Substitutions in a minibinder against ferric enterobactin esterase

The target is ferric enterobactin esterase from Serratia rubidaea.

Target sequence: MHILPAARQGAAVSAQSTVAAGTVSRWLQAETAGQPAWWRQIAQRGTPVVEEHDRQQVRFTWLWRDPHGDERRSPIRRVYLDINGVTDHHSTEPSTLQRLAGTDIWHGSFLLPRDWRGSYSLIPVQDAQLPPLFSADRAQCRQQQRTWWISLFPLAIADPLNPYPAASTRIGQPLSLAQGRTPPISAPG

Starting binder: MVSIQEILSDFFKQFPKESKNLVFLDDYRDDGKLFLVFQDIKTGEEYTYLVHFYDEDDYDFSLIRR

Predicted complex (target, then binder):
Amino acid sequence: MHILPAARQGAAVSAQSTVAAGTVSRWLQAETAGQPAWWRQIAQRGTPVVEEHDRQQVRFTWLWRDPHGDERRSPIRRVYLDINGVTDHHSTEPSTLQRLAGTDIWHGSFLLPRDWRGSYSLIPVQDAQLPPLFSADRAQCRQQQRTWWISLFPLAIADPLNPYPAASTRIGQPLSLAQGRTPPISAPG
Amino acid sequence: MVSIQEILSDFFKQFPKESKNLVFLDDYRDDGKLFLVFQDIKTGEEYTYLVHFYDEDDYDFSLIRR
């Protein structure tokens, strides 16, 4: 019996984001989403885009533009979103972005405190880098997951549309920075 | 076992002034010691703290300086 990754994909992001109907970014609801002008507006704001939610939290929406286009043209099968201190990369189903169907947009959202700040990376992967079938044995599963996750490290990227200079881990893996306060370039007023 | 998330929460609570612009980048172990690496989001300078464990749930922090 094969355990299909499709049943696992996106689950960690959905559970951690506390995504309910109606919490989707206003940017993703636009009829122009994915068009060149829309992407230029996203680039001007910087990613992740930050939107008001309530007094304690803001919605962060990570957006990655697939350089290959939509799902018909792109070899990208998943985009892992690794947010330090927030997502769980030790899971057999680490957090992912989702493709907005028919577009080059990969997206994922989290509700985080207004004063949150953190670092993250994106890991676009193709079929060859999808997780293996993990063993039912707990110790073997942890070892398999570890080996698999480490194999993704050379694929990690800083977010191309992030406004902060990229940082890196000790071993040189690129990271992008984010914070929930006023964007670094302008205050909303 | 204390998680990195819990250790980070304690760090930010204990050093609110020193950490107000710090973003956590990475943790690593070297010679059995745990290190936390931060970057100041305004200046780009990196800071490394050593986590001193006295017990599983009892630890403190010291700045090693980049």

All structures and binding outcomes described here come from computation, and none has been measured.

1. Q: In the starting binder, loop residue K20 hydrogen-bonds through its backbone to the target's R117, and V23, in the first strand, rests against the target's R117, G118, S119 and L177. What does K20E+V23N do? A: It is predicted to diminish binding greatly, and the mutant has no reliably modelled position on the target. A polar asparagine probably suits the surface beside L177 less well than valine, although the charge reversal at position 20 may also contribute. The starting binder remains the parent, the best design so far, on which each mutant is built.

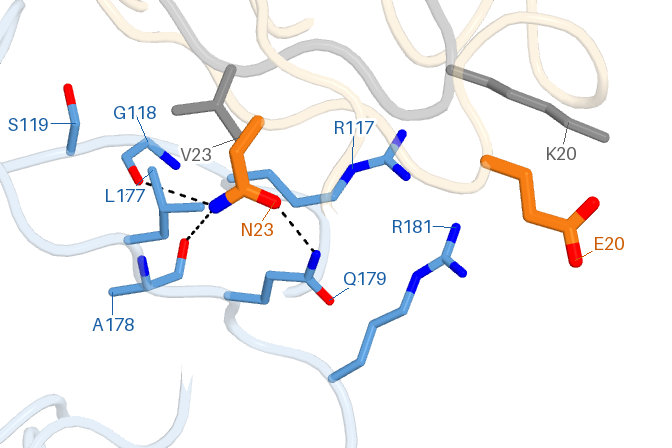
K20E+V23N near target R117, G118, S119 and L177, with old side chains in gray, new ones in orange and target residues in blue. In every panel, a dashed line is a polar contact in that particular model; the description keeps to bonds found in a majority of the models.

2. Q: The binder's L25, also in the first strand, lies against target A167 and L175 and makes a backbone hydrogen bond to N84. How does L25Q fare? A: Predicted affinity falls sharply, with no dependable binding arrangement, and the parent stays. Glutamine offers the same backbone as leucine, so the likely problem is its polar amide meeting a nonpolar patch of the target.

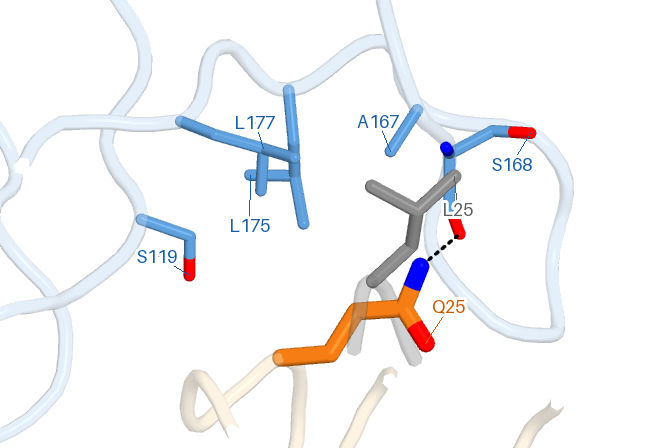
L25Q with target S119, A167, S168, L175 and L177.

3. Q: Binder residues K20, in the loop, and L22, in the first strand, both use their backbones to hydrogen-bond to target R117. What follows from K20F+L22V? A: The modelled interaction gets much weaker, so neither substitution is kept. F20 retains its bond, but V22 only grazes R117. The binder moves, bringing its K17 and N21 to R117 while its S19 loses the bond to that arginine and its I41 leaves target L177. The pair seems to disturb how the loop and strand sit, though their separate roles are unknown.

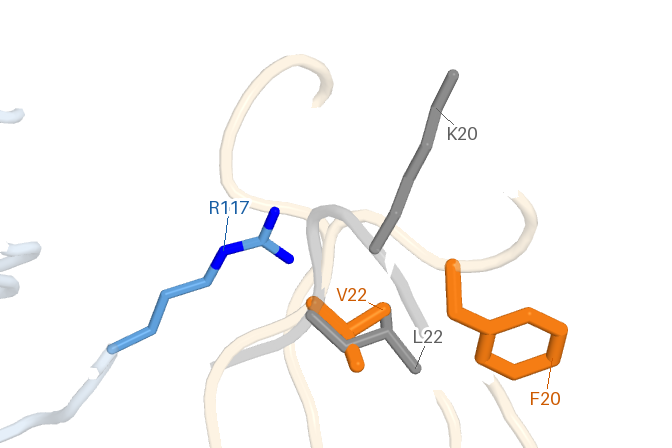
K20F+L22V beside target R117, with the old binder laid onto the new pose.

4. Q: D26, in the binder's first strand, touches target T169 and hydrogen-bonds to the backbone of R170. What is the effect of D26L? A: The predicted effect is strongly negative, and no convincing complex emerges. Leucine is similar in size to aspartate, but its side chain can neither accept a hydrogen bond nor complement a nearby arginine's charge, which may explain the loss. The parent keeps D26.

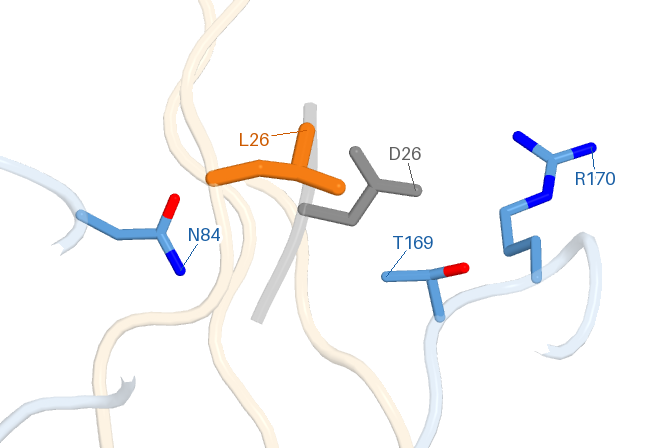
D26L with target N84, T169 and R170.

5. Q: Q5, in the binder's first helix, sits against G85 in a target loop. What happens with Q5R? A: Predicted affinity is essentially unchanged, and the parent stands. In a shifted pose, R5 hydrogen-bonds to the backbone of target G85 and V86 and leans on V86. These bonds may do little more than repay the cost of taking a flexible, charged side chain partly out of water.

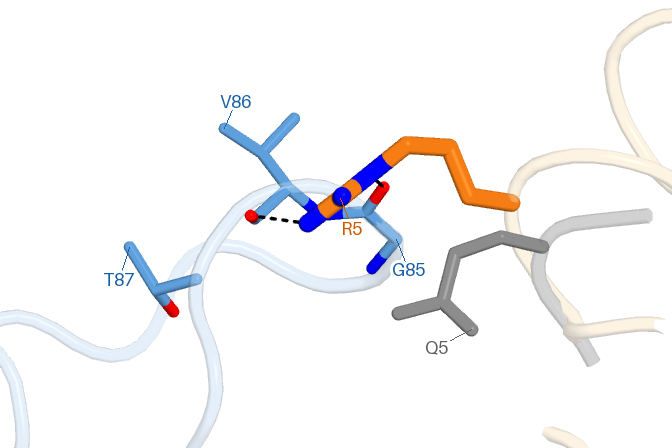
Q5R with target G85, V86 and T87.

6. Q: Neither D30, in the binder's first strand, nor D55, in its third, has a lasting contact with the target. How does D30E+D55G compare with the parent? A: The modelled interaction is about as strong as before, and the pair is not retained. The binder shifts and E30 just reaches target R170, while G55 makes no stable contact. Both positions appear too peripheral for these changes to matter much.

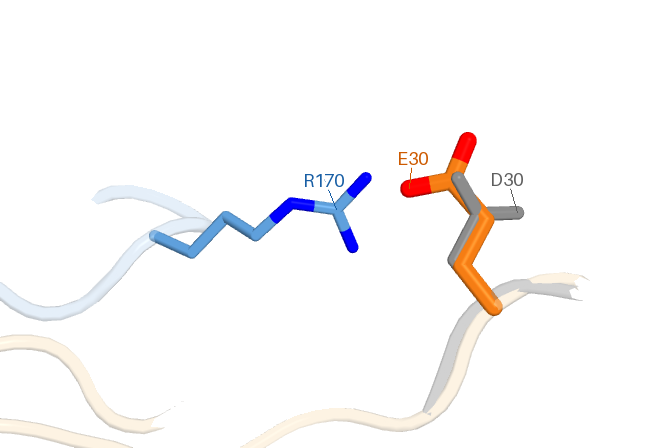
D30E near target R170, with the old binder laid onto the new pose.

7. Q: The binder's loop residue F15 has no persistent target contact, while F24, in the first strand, rests on target N84 and bonds through its backbone to S119. What does F15N+F24L do? A: The predicted effect is neutral, so the parent is unchanged. The pose moves, and L24 gives up the contact with N84 but preserves the bond to S119. N15 stays clear of the target. This suggests that the backbone at position 24 matters more than the aromatic ring, although the two substitutions could offset each other.

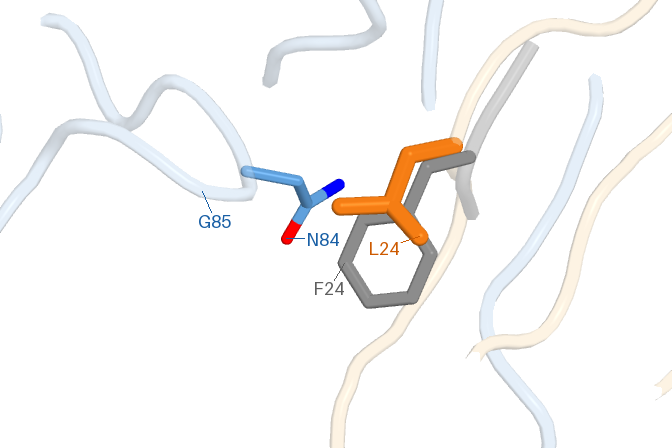
F24L with target N84 and G85.

8. Q: The parent still has Q5 in its first helix, touching target G85. What comes of Q5L? A: It is expected to enhance affinity, and this mutant becomes the parent. The binder settles differently, with L5 against target S14, V86, L112 and W116. Binder I4 takes over G85, and binder F12 meets D115 and W116. In exchange, K20 loses its bond to target R117, V23 leaves S119 and L25 leaves A167. Leucine probably helps by covering a largely hydrophobic patch that glutamine and arginine do not exploit, drawing more of the helix into the interface.

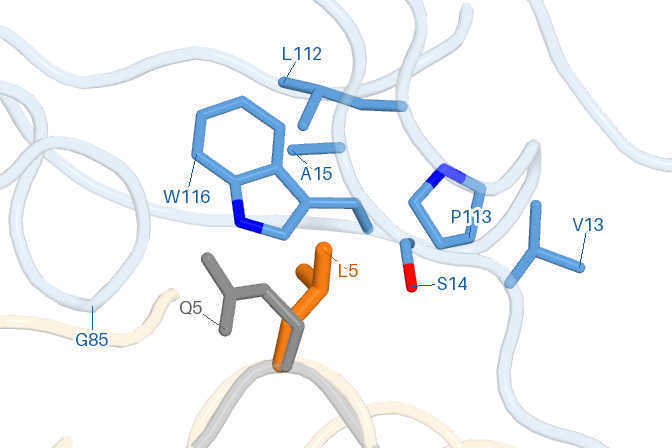
Q5L with target V13, S14, A15, G85, L112, P113 and W116, the old binder laid onto the new pose.

9. Q: The binder's L5 now nestles among target S14, V86, L112 and W116. What is the result of L5F? A: The modelled interaction gets far weaker, and L5 is retained. F5 touches target V86 and P113 and forms a backbone hydrogen bond with G85, but no longer reaches L112 or W116. As the binder moves, its L25 gains contact with target L175, but its F12 leaves D115 and W116 and its K13 loses a salt bridge to D115. The rigid ring is probably too bulky to fit where leucine does, so hydrophobicity alone seems insufficient.

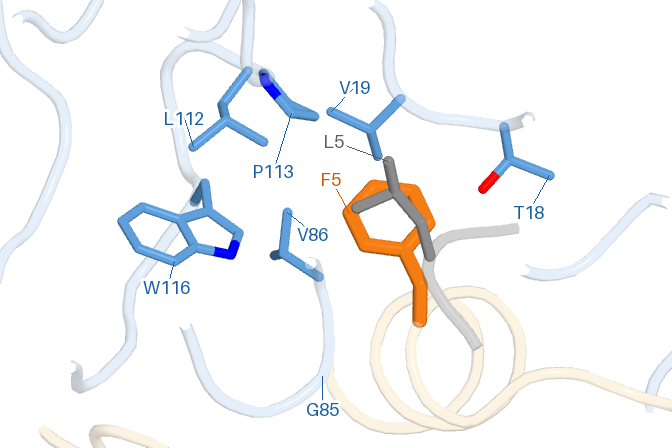
L5F with target G85, V86, L112, P113 and W116.

10. Q: E46, in the binder's third strand, makes no consistent contact with the target. What does the charge reversal E46K do? A: Predicted affinity holds about level, and the parent is kept. K46 brushes target S168, and in the altered pose binder S9 hydrogen-bonds to target D115. Such polar contacts at the edge probably compete with water and add little.

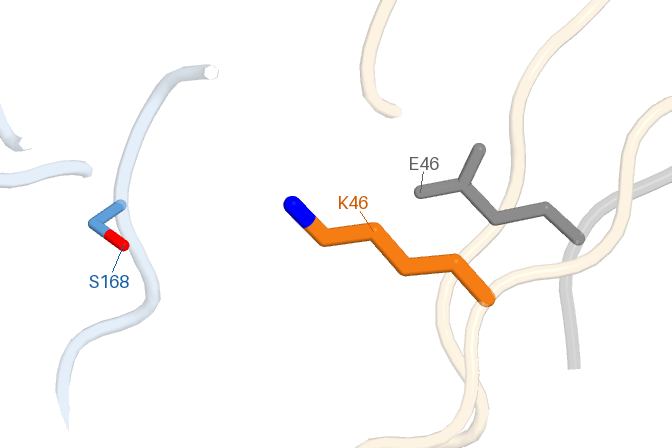
E46K beside target S168.

11. Q: In the current parent, neither the loop residue F15 nor the strand residue D26 holds a steady contact with the target. How does F15L+D26E fare? A: The pair is predicted to boost binding, and both substitutions join L5 in the new parent. E26 lies along target T169 and R170 and hydrogen-bonds to the R170 backbone, while a shift in pose brings binder L25 against target L175. Glutamate's extra methylene plausibly lets the carboxylate recover the bond that aspartate made in the starting binder. L15 has no lasting target contact, but it could act through the binder's fold, so the gain cannot be assigned to E26 alone.

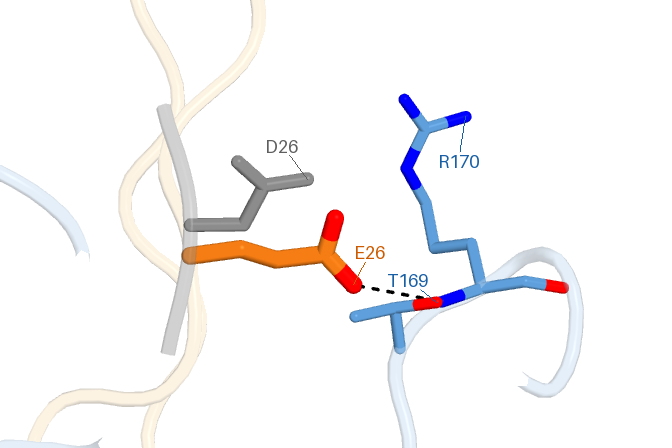
D26E with target T169 and R170.

12. Q: The binder's helix residue E6 has no regular target contact, whereas L25 touches target L175 and makes backbone hydrogen bonds to N84 and S119. What follows from E6N+L25Q? A: The pair is expected to reduce affinity severely, and the mutant cannot be placed on the target with confidence. L25Q had the same effect by itself in mutant 2, so a polar group beside L175 is the likelier cause, though E6N is untested alone. The parent stays.

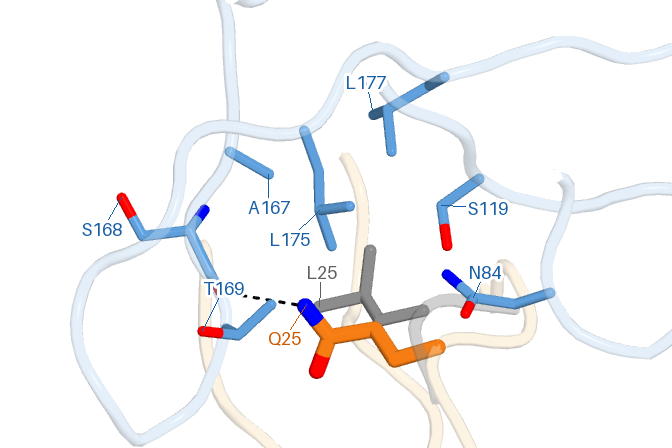
L25Q with target N84, S119, A167, S168, T169, L175 and L177.

13. Q: In this parent, the binder's E46 lightly touches target S168. What does E46K do in this setting? A: The modelled interaction is neither clearly stronger nor weaker, and E46 remains. K46 does form a hydrogen bond to the backbone of S168. Together with mutant 10, this suggests that the position accepts either charge and that an added bond here is worth little.

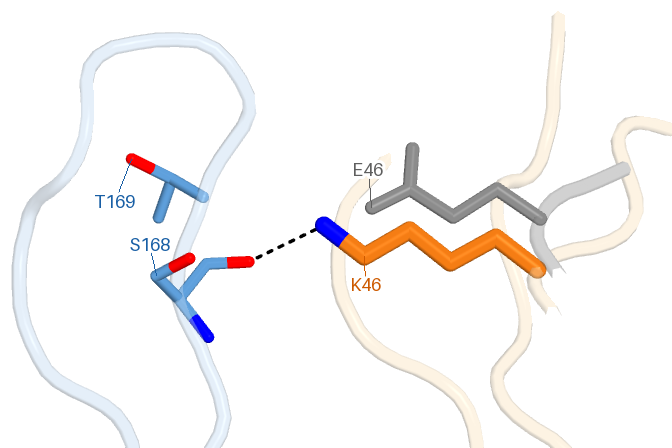
E46K with target S168 and T169.

14. Q: The binder's F24 rests on target N84 while its backbone pairs with R117 and S119. What is the effect of adding a hydroxyl through F24Y? A: Predicted affinity falls, and the parent keeps F24. Y24 preserves those contacts and adds target G118, but the binder moves: its L5 loses target V13 and P113, and its F12 loses W116. The hydroxyl may need room that is gained only by displacing the helix, which would fit the apparent tolerance of the smaller leucine in mutant 7.

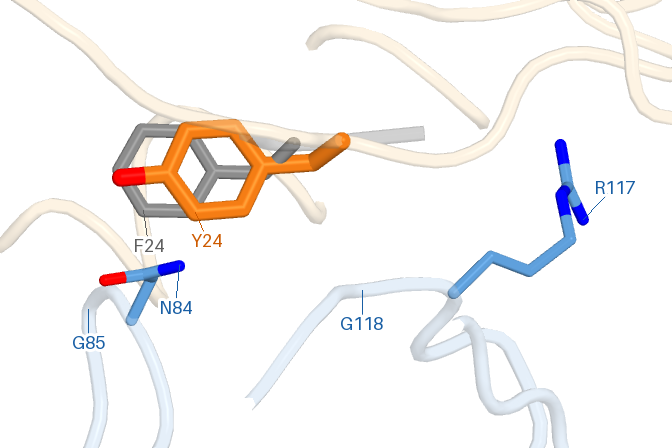
F24Y with target N84, G85, R117 and G118.

15. Q: S9, in the binder's first helix, has only a glancing contact with target D115. What happens with S9F? A: It is predicted to leave binding much the same and is not carried forward. F9 lies against target V13 and P113, while in the shifted pose binder L5 lets go of P113 and picks up S14. The ring seems mostly to take over surface that leucine already covered.

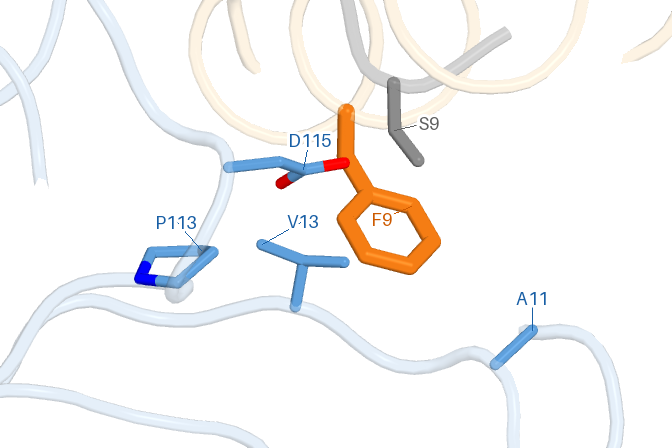
S9F with target A11, V13, P113 and D115.

The best design overall is mutant 11, which carries Q5L+F15L+D26E. Its predicted affinity is far higher than the starting binder's, and its interface is modelled with confidence.

Final binder: MVSILEILSDFFKQLPKESKNLVFLEDYRDDGKLFLVFQDIKTGEEYTYLVHFYDEDDYDFSLIRR

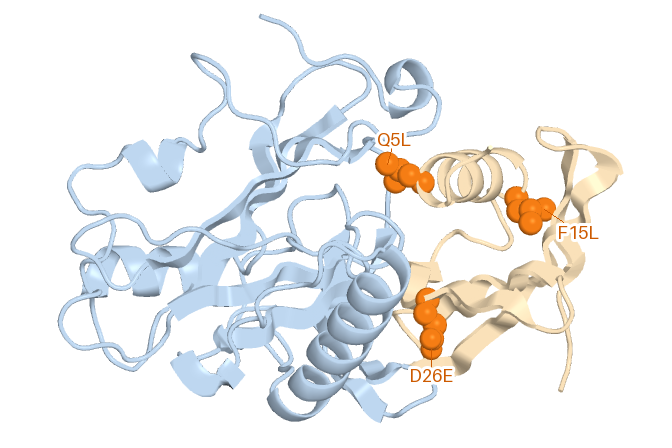
The final complex, with the target in pale blue, the binder in pale orange and the side chains that differ from the start as orange spheres.

The predictions favor a binder whose first strand runs along the target, with backbone hydrogen bonds from S19 and L22 to target R117, from F24 to R117 and S119, and from L25 to N84 and S119. Nonpolar side chains support this pairing: binder V23 by target L177, L25 on L175, and I41 on Y164 and L177. The evidence is clearest for leucine at position 25, since V23 was changed only in a pair and I41 was never varied. Position 26 is best served by an acidic side chain that reaches the target's R170 backbone, glutamate in the final design, with binder Y28 resting on the same arginine.

On the helix, the predictions favor leucine at position 5, fitted against target V13, L112, P113 and W116. It is flanked by binder I4 on target G85 and binder F12 on D115, W116 and R117.

The modelled results argue against phenylalanine at position 5, tyrosine at 24, glutamine at 25 and leucine at 26, as well as the pairs K20E+V23N and K20F+L22V. The extra contacts tried at binder positions 9, 30 and 46 bring no clear predicted gain.